The target is a DUF2187 domain-containing protein from Bacillales, possibly just one domain of it. The site spans several strands and nearby loops, and the binder is an antibody Fv, with residues numbered sequentially along each chain.

Target sequence: MLVKAKDFKAGMIIELEMMASYHASKNKVTKVVEIEEDVFYSEGDKEVMVDFIDYETKKGGVIILNPLQDYILVNG

Starting design: VH: QVQLKQSGPGLVAPSQSLSITCTVSGFSLSELTVSWVRQPPGKGLEWLGVIDTNGIKYYNSALKSRLTISKDNSKSQVFLKMNSLQSEDTARYYCASAEEGETLLAYWGQGTSVTVSA VL: DVLMTQSPLSLPVSLGDQASISCRSSQSLLDSDGYTYLEWYLQKPGQSPKLLIYKASNRASGVPNRFSGSGSGTDFTLKISRVEAEDLGVYYCFQPYSYNPTFGGGTKLEIK

Modelled complex:
Amino acid sequence: MLVKAKDFKAGMIIELEMMASYHASKNKVTKVVEIEEDVFYSEGDKEVMVDFIDYETKKGGVIILNPLQDYILVNG
Amino acid sequence: QVQLKQSGPGLVAPSQSLSITCTVSGFSLSELTVSWVRQPPGKGLEWLGVIDTNGIKYYNSALKSRLTISKDNSKSQVFLKMNSLQSEDTARYYCASAEEGETLLAYWGQGTSVTVSA
Amino acid sequence: DVLMTQSPLSLPVSLGDQASISCRSSQSLLDSDGYTYLEWYLQKPGQSPKLLIYKASNRASGVPNRFSGSGSGTDFTLKISRVEAEDLGVYYCFQPYSYNPTFGGGTKLEIK
């Protein structure tokens, strides 16, 4: 199931293509993350701020995403 | 060789915003990640955030609400904006870059000294 | 967040001495790819930091072989086999592994 970044809600489990793992690779790495906070989006915003926790490592971070980009929702 | 040159303000009033430009030469900005790092006088280094080759950004969690990183590949420029400055934001601000798949901070700018005074 | 703790805070040496600087991370920096993501930087007075070591033990381009990094997991060491005047300054360890990369507090290498 796909969900747009503007529609992320706390507790959603999302597949993200992440740079934070690229230290091991030249390409982005797919990670499974839990969304920590409901995304705040106002109509016309070009970016949304996403607080996340890496599902595997439990490390948290902040990524800035295009609100209209689709992502795989793992826990539908 | 990748070269980073910085410009921006030296003195900023409290509660105002900081804007610094990092200009990249010797390599295509579209092929680089660019991080921002700061260093308060006489203190250690703090990573602020990064913008990747695709324009995706990652911010320091403690500063996320005040921080904006952006770039213009056609001008080879990366921008740092930071809002609501207070005296503890007094620091030397650096841009640093690397090729994707490398370390984050392989090439450093000269730094921009920013003083926040009452 | 991953806390990076360096020791000593200051390391006075004579030129030609061996120097050893410690860094400890609060969490493992060993990735599933088998690499350990720990870096070392030198900041000379009045200069920008310069990368010395990446992936715990690899020297960056142009770094003399008297610099060596070692360690895995959470405990790391930078060694300088024979200190030269150009090596003086503050050394920082850095982890680019987490989503909030962090530096150690620094170790000042200075002349006795």
């Amino acid at each position: 199931m796909l969900v747009k970044a503007k529609d992320f809600k706390a507790g959603m489990i999302i597949e993200l293509e992440m740079m934070a793992s690229y230290h091991a690779s030249k390409n982005k790495v797919t990670k499974v993350v839990e969304i920590e906070e409901d995304v705040f989006y106002s109509e016309g915003d070009k970016e949304v701020m996403v607080d996340f926790i890496d599902y595997e490592t439990k490390k948290g971070g902040v990524i800035i995403l295009n609100p209209l980009q689709d992502y795989i929702l793992v826990n539908g | 060789q990748v070269q980073l040159k910085q410009s921006g303000p030296g003195l900023v009033a409290p509660s105002q915003s900081l804007s610094i430009t990092c200009t990249v030469s010797g390599f295509s900005l579209s092929e680089l990640t660019v991080s921002w790092v700061r260093q308060p006088p006489g203190k250690g280094l703090e990573w602020l955030g990064v913008i990747d080759t695709n324009g995706i950004k990652y911010y320091n969690s403690a500063l996320k609400s005040r921080l904006t990183i952006s770039k213009d590949n056609s001008k080879s420029q990366v921008f740092l904006k930071m809002n609501s400055l207070q005296s503890e934001d007094t620091a030397r601000y650096y841009c640093a870059s690397a090729e994707e798949g490398e370390t984050l901070l392989a090439y450093w700018g000269q730094g921009t000294s920013v003083t926040v005074s009452a | 967040d991953v806390l990076m703790t360096q020791s000593p805070l200051s390391l006075p040496v004579s030129l030609g001495d061996q120097a050893s600087i410690s860094c400890r991370s609060s969490q493992s920096l060993l990735d599933s790819d088998g690499y350990t993501y720990l870096e070392w930087y030198l900041q000379k007075p009045g200069q920008s930091p310069k990368l010395l070591i990446y992936k715990a033990s690899n020297r960056a381009s142009g770094v003399p072989n008297r610099f060596s990094g070692s360690g895995s997991g959470t405990d790391f060491t930078l060694k300088i086999s024979r200190v030269e005047a150009e090596d003086l300054g503050v050394y920082y360890c850095f982890q680019p592994y987490s989503y909030n990369p962090t530096f150690g507090g620094g170790t000042k290498l200075e002349i006795k």

All structures and binding effects here come from computation, and none has been tested experimentally. Each step modifies the incumbent, the best design so far, and is compared with it.

## Step 1

Problem: Light-chain Y99, in CDR-L3, packs against target M18, F52, D54 and K59 through G61, and hydrogen-bonds to D54. What does Y99R do?

Solution: Predicted affinity falls sharply, and the model finds no reliable binding arrangement. Arginine probably cannot substitute for a ring on this partly hydrophobic patch.

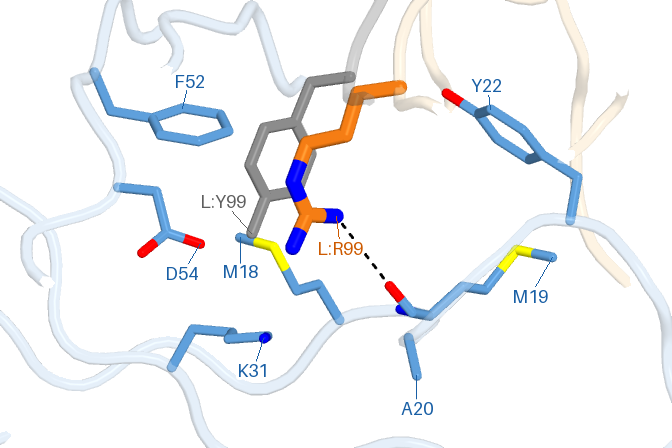
Light-chain Y99R near target M18, F52 and D54, with the old side chain gray, the new one orange and target residues blue. Each close-up shows one of several predicted models, with close polar atoms joined by dashes; only those that persist from model to model count as bonds in the text.

## Step 2

Problem: Heavy-chain Y59, in CDR-H2, rests on target M49 and I64 and pairs backbones with V62. How does Y59R fare?

Solution: The calculation strongly disfavors it, leaving the docking uncertain. A charge likely suits these nonpolar neighbors poorly.

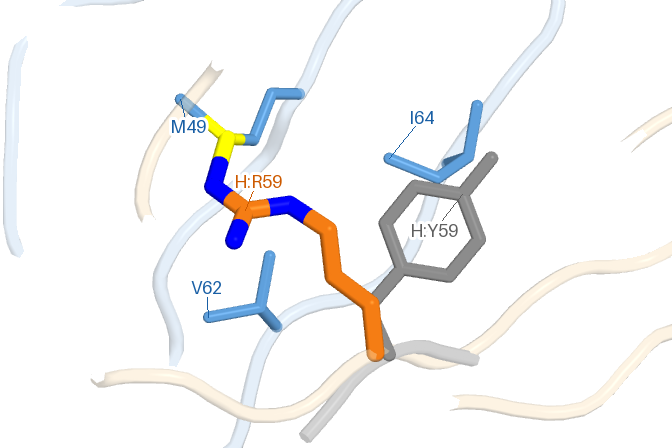
Heavy-chain Y59R beside target M49, V62 and I64.

## Step 3

Problem: Light-chain N100 has no consistent contact with the target. What follows from N100F?

Solution: Predicted affinity falls. Phenylalanine finds no lasting partner either, and light-chain Y99 loses its packing on target G61, suggesting a disturbed loop.

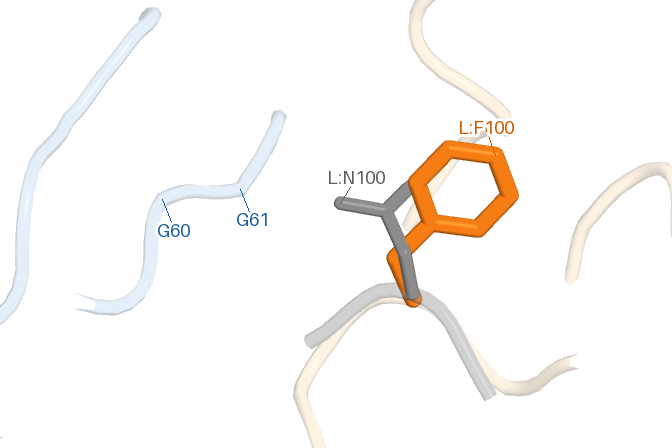
Light-chain N100F near target G60 and G61.

## Step 4

Problem: Heavy-chain T33V changes a CDR-H1 residue without stable contacts, while light-chain Y99K replaces the ring on target M18 and F52. What happens?

Solution: Predicted affinity drops steeply, and no dependable complex emerges. Step 1 makes the lost tyrosine the likelier cause, though neither replacement is isolated.

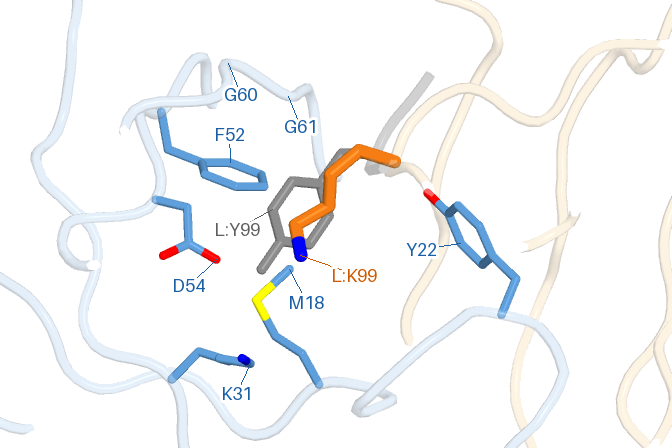
Light-chain Y99K near target M18, F52 and D54.

## Step 5

Problem: Heavy-chain D52 and K57 form salt bridges with target K28 and E47, respectively. Light-chain Q27 hydrogen-bonds to target K59, and light-chain K55 has no regular partner. What about heavy-chain D52K and K57F with light-chain Q27D and K55Y?

Solution: The set is heavily disfavored by the calculation. Light-chain D27 bridges to target K59 and light-chain Y55 meets target Y22, but both original salt bridges vanish. The binder shifts, losing hydrogen bonds to the backbone of target M19 and V62. Lost charge pairing may be responsible.

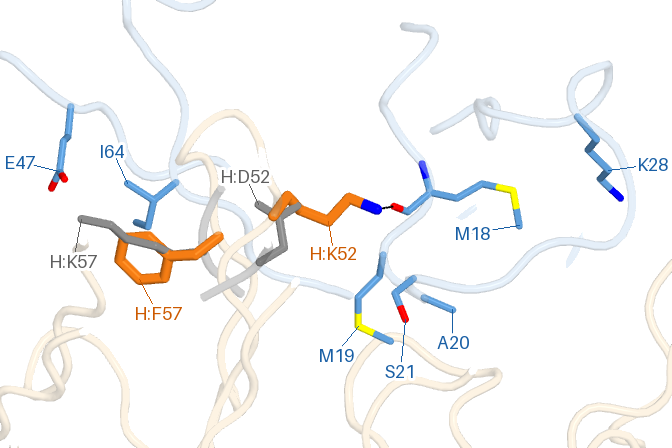
Heavy-chain K57F and D52K with target M18, K28, E47 and I64.

## Step 6

Problem: Light-chain Y37, in CDR-L1, lies against target H23 and A24 and hydrogen-bonds to the H23 backbone. What does Y37D change?

Solution: Predicted affinity holds about level. Aspartate merely grazes target Y22, so the old contacts appear dispensable.

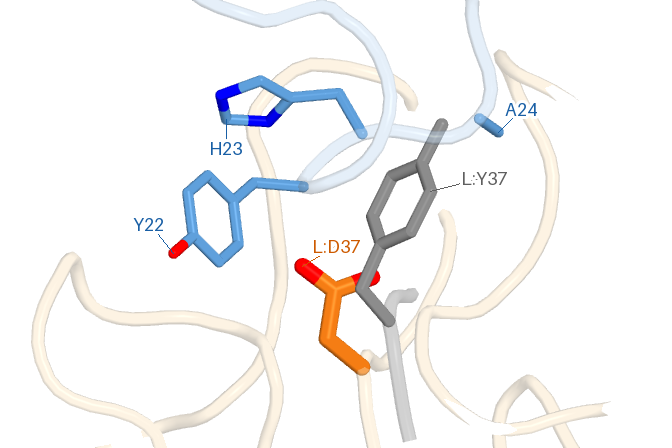
Light-chain Y37D near target Y22, H23 and A24.

## Step 7

Problem: In CDR-H2, heavy-chain N54 brushes target K28, and heavy-chain I56 packs on target I63. How do N54D and I56Q fare together?

Solution: Predicted affinity rises, and this design becomes the incumbent. The aspartate forms a salt bridge with K28, while the glutamine keeps the packing and hydrogen-bonds to the backbone of target I64. Either could contribute, as could a new backbone bond from light-chain P96 to target Y22.

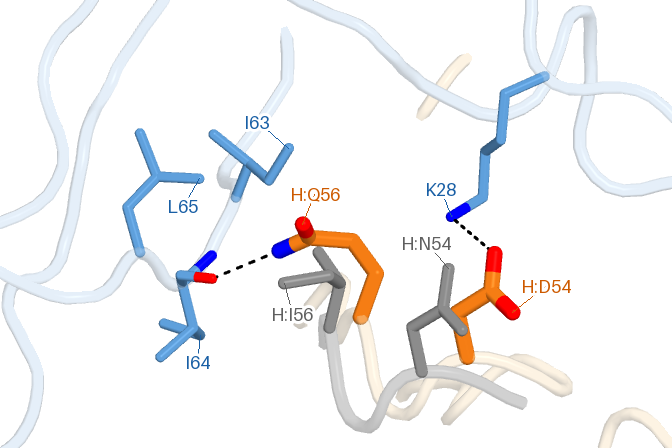
Heavy-chain I56Q and N54D with target K28, I63 and I64.

## Step 8

Problem: Heavy-chain K57 bridges to target E47 while packing and pairing backbones with I64. What is the effect of K57Y?

Solution: The calculation disfavors it by a wide margin. Tyrosine preserves the I64 contacts but only leans on E47, which points to the missing positive charge.

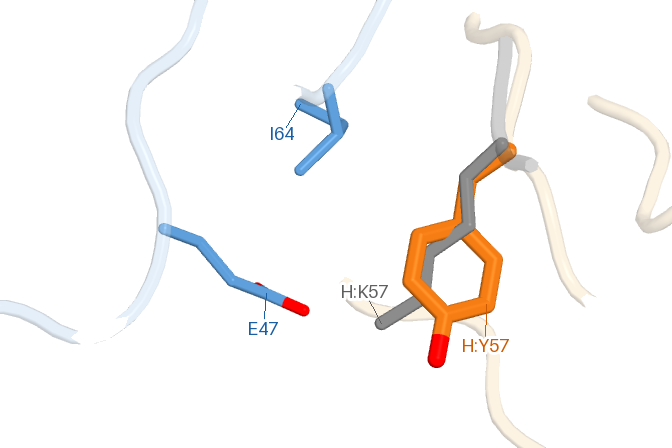
Heavy-chain K57Y beside target E47 and I64.

## Step 9

Problem: Heavy-chain E100, in CDR-H3, touches target S25 and K26, and light-chain Y99 covers the patch around target F52. What follows from heavy-chain E100L with light-chain Y99N?

Solution: Predicted affinity falls far. Leucine retains S25, and asparagine keeps only F52. Losing the ring's broad coverage is a plausible cause.

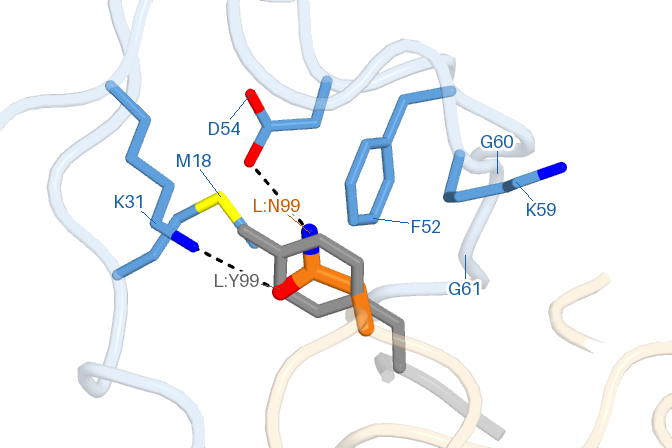
Light-chain Y99N near target M18, F52 and D54.

## Step 10

Problem: Heavy-chain E100 sits against target S25 and K26, and heavy-chain L104 against target Y22. What do E100S and L104I do?

Solution: Predicted affinity is essentially unchanged. Serine skims target H23 and S25, while isoleucine packs on Y22 and H23. This part of CDR-H3 seems tolerant.

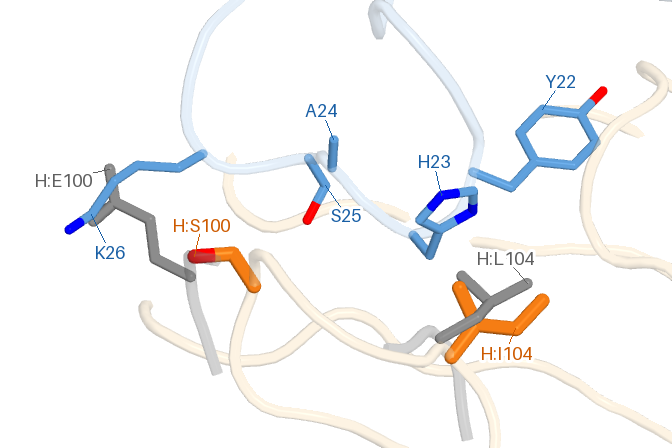
Heavy-chain E100S and L104I along target Y22 through K26.

## Step 11

Problem: Heavy-chain K57 binds target E47, and heavy-chain Y59 lies along V62 and I64. Light-chain Y97 touches target K59, and light-chain Y99 covers M18 and F52. How do heavy-chain K57R and Y59F fare with light-chain Y97E and Y99R?

Solution: The combination is strongly disfavored by the calculation. Both heavy-chain positions keep their contacts, and light-chain E97 hydrogen-bonds to target H23. Light-chain R99, however, leaves target M18, F52 and D54. Given step 1, it may mask what the others do.

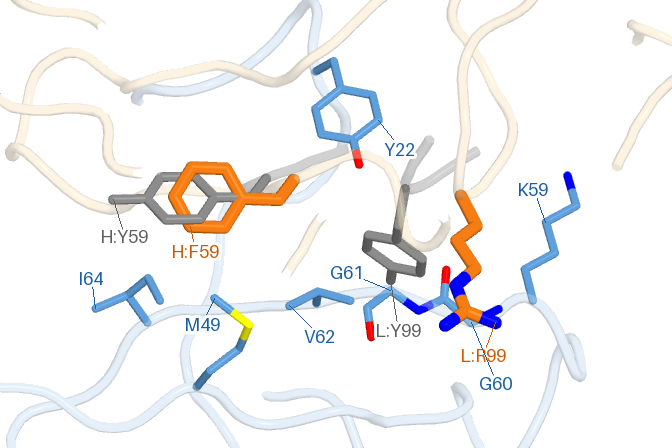
Light-chain Y99R and heavy-chain Y59F with target Y22, G60, V62 and I64.

## Step 12

Problem: Heavy-chain T33 grazes target A24, heavy-chain Y59 lines V62 and I64, and heavy-chain E100 meets S25 and K26. Light-chain Y37 touches target H23. What about heavy-chain T33E, Y59I and E100D plus light-chain Y37W?

Solution: The calculation shows no clear preference, so the incumbent stays. The glutamate packs on A24, the aspartate loses contact, and the tryptophan meets target Y22. Isoleucine preserves the V62 and I64 contacts, suggesting that a nonpolar side chain suffices there.

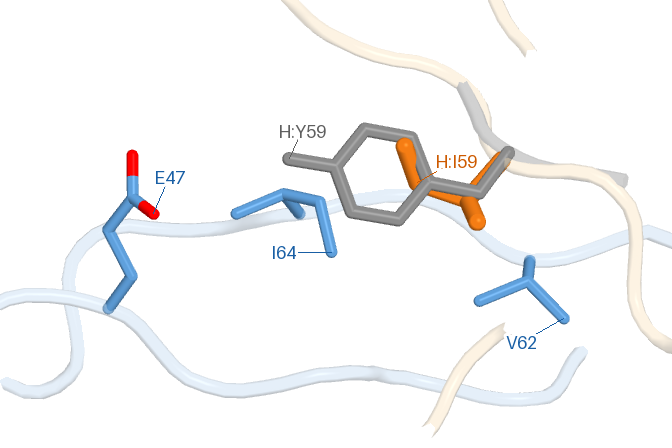
Heavy-chain Y59I near target V62 and I64.

## Step 13

Problem: Heavy-chain K57 engages target E47 by charge and I64 by packing and backbone pairing. What does K57R do alone?

Solution: Predicted affinity rises, giving a new incumbent. Arginine makes the same contacts, so they do not explain the gain. Elsewhere, heavy-chain K64 gains a salt bridge to target E37 and heavy-chain D54 packs on target K28, though some hydrogen bonds disappear.

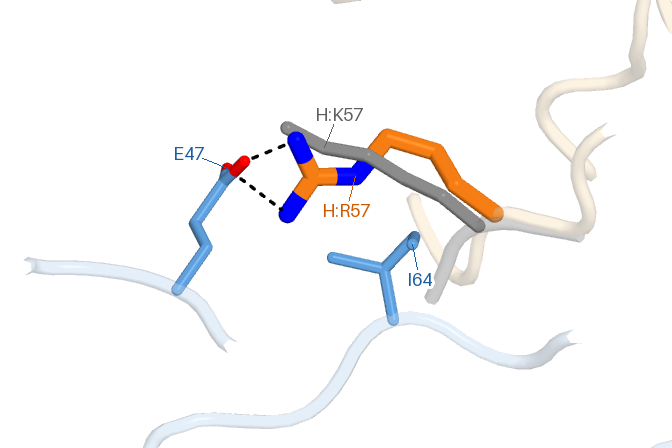
Heavy-chain K57R beside target E47 and I64.

## Step 14

Problem: In CDR-L3, light-chain P96 brushes target Y22 and H23, while light-chain Y97 packs on target K59. Light-chain S98 skims target Y22, K59 and G60, and light-chain N100 pairs backbones with G60. What follows from P96Y, Y97W, S98D and N100R?

Solution: The calculation favors the set, and all four replacements carry forward. The new tyrosine packs on Y22 and H23 and hydrogen-bonds to H23. Tryptophan and aspartate both lie against K59, their backbones bonding to K59 and Y22, respectively. Arginine forms salt bridges with target E36 and D51. Fuller packing and charge pairing probably help, but individual credit cannot be assigned.

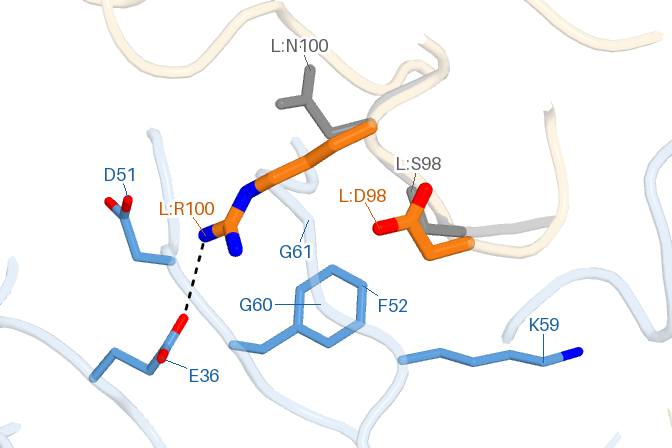
Light-chain N100R and S98D with target E36, D51 and K59.

## Step 15

Problem: Heavy-chain D54 bridges to target K28 and touches K26, while light-chain D98 contacts target Y22 and K59. How do heavy-chain D54E and light-chain D98R fare?

Solution: Predicted affinity falls substantially. Glutamate touches K28 without the salt bridge. Arginine pairs with target D54 but approaches the positive target K31. Either the lost bridge or repulsion could be responsible.

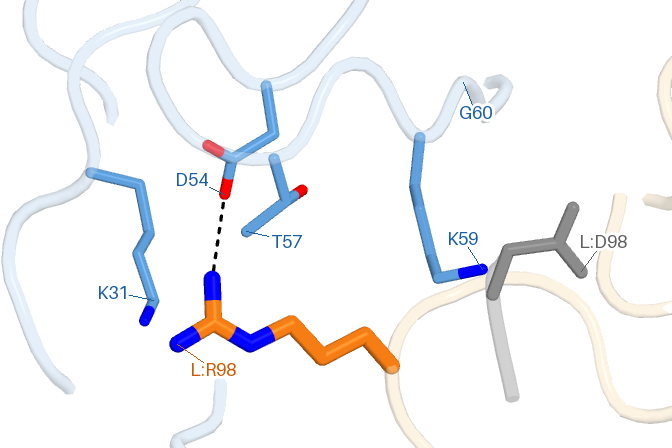
Light-chain D98R near target K31, D54 and K59.

## Step 16

Problem: Heavy-chain G101 hydrogen-bonds through its backbone to target H23. What does G101L do?

Solution: Predicted affinity scarcely moves. Leucine only brushes H23, so the bond seems to matter little.

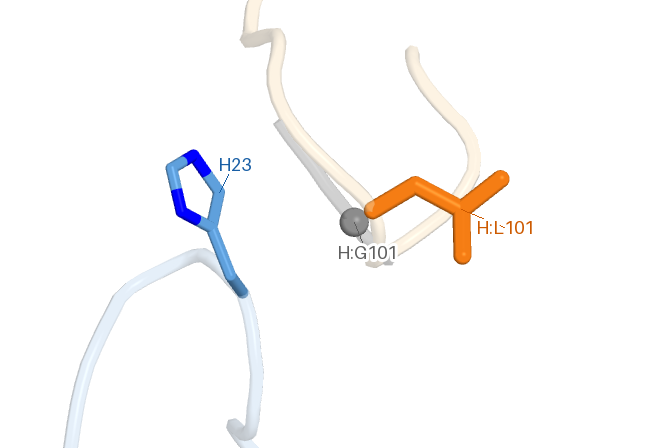
Heavy-chain G101L beside target H23.

## Step 17

Problem: Heavy-chain E100 lies along target H23 through S25, hydrogen-bonding to S25. Light-chain Y99 packs on target M18, M19, F52, K59 and G60. What about heavy-chain E100N with light-chain Y99V?

Solution: The calculation weighs heavily against the pair. Asparagine makes only glancing contacts, and valine has just a backbone bond to target Y22. Hydrophobicity without the ring's size seems insufficient, though the lost S25 bonds may also count.

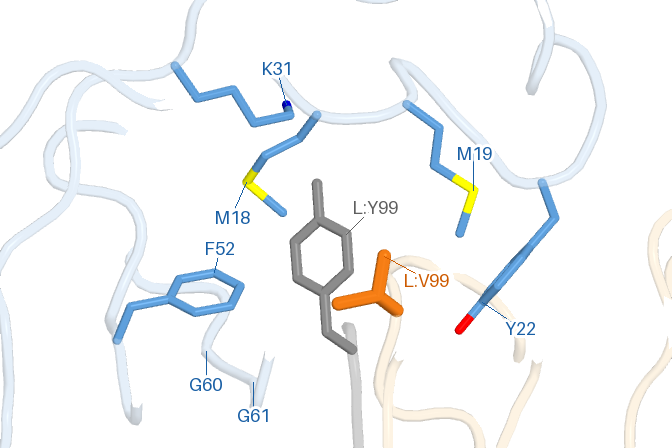
Light-chain Y99V near target M18, Y22 and F52.

## Step 18

Problem: Heavy-chain R57 forms a salt bridge with target E47 and lies along I64. What is the effect of R57Q?

Solution: Predicted affinity falls sharply. Glutamine keeps the I64 contacts and hydrogen-bonds to E47, but a neutral bond apparently cannot replace the charge pair.

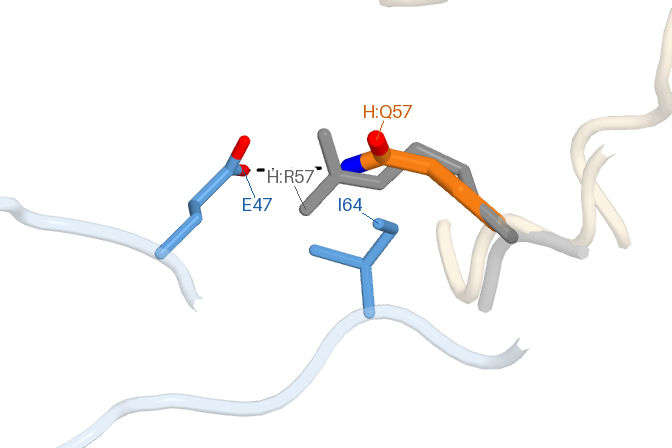
Heavy-chain R57Q beside target E47 and I64.

## What the target wants

The best design comes from step 14. It carries heavy-chain N54D, I56Q and K57R with light-chain P96Y, Y97W, S98D and N100R. Its interface is modeled confidently, and its predicted affinity is far above the starting design's.

Final design: VH: QVQLKQSGPGLVAPSQSLSITCTVSGFSLSELTVSWVRQPPGKGLEWLGVIDTDGQRYYNSALKSRLTISKDNSKSQVFLKMNSLQSEDTARYYCASAEEGETLLAYWGQGTSVTVSA VL: DVLMTQSPLSLPVSLGDQASISCRSSQSLLDSDGYTYLEWYLQKPGQSPKLLIYKASNRASGVPNRFSGSGSGTDFTLKISRVEAEDLGVYYCFQYWDYRPTFGGGTKLEIK

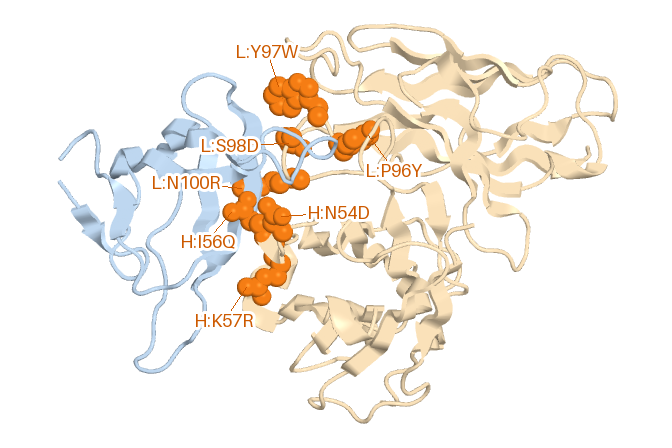
The final complex, with the target pale blue, the binder pale orange and side chains that differ from the start as orange spheres.

The predictions favor an interface carried by CDR-H2 and CDR-L3. The clearest preferences are tyrosine at light-chain 99, covering target M18 and F52, and a positive charge at heavy-chain 57, facing target E47, with arginine ahead of lysine. Heavy-chain 59 appears to suit an aromatic or nonpolar side chain against target I64.

Other favored choices are supported only in groups. These are aspartate at heavy-chain 54 for target K28, glutamine at heavy-chain 56 for the target backbone, aromatics at light-chain 96 and 97, aspartate at light-chain 98 near target K59, and arginine at light-chain 100 for target E36 and D51. Light-chain 37 and the tested CDR-H3 positions look more permissive.

The predictions argue against charged or small residues at light-chain 99, neutral ones at heavy-chain 57, arginine at heavy-chain 59 and phenylalanine at light-chain 100. More tentatively, they discourage positive charges near the target's lysines.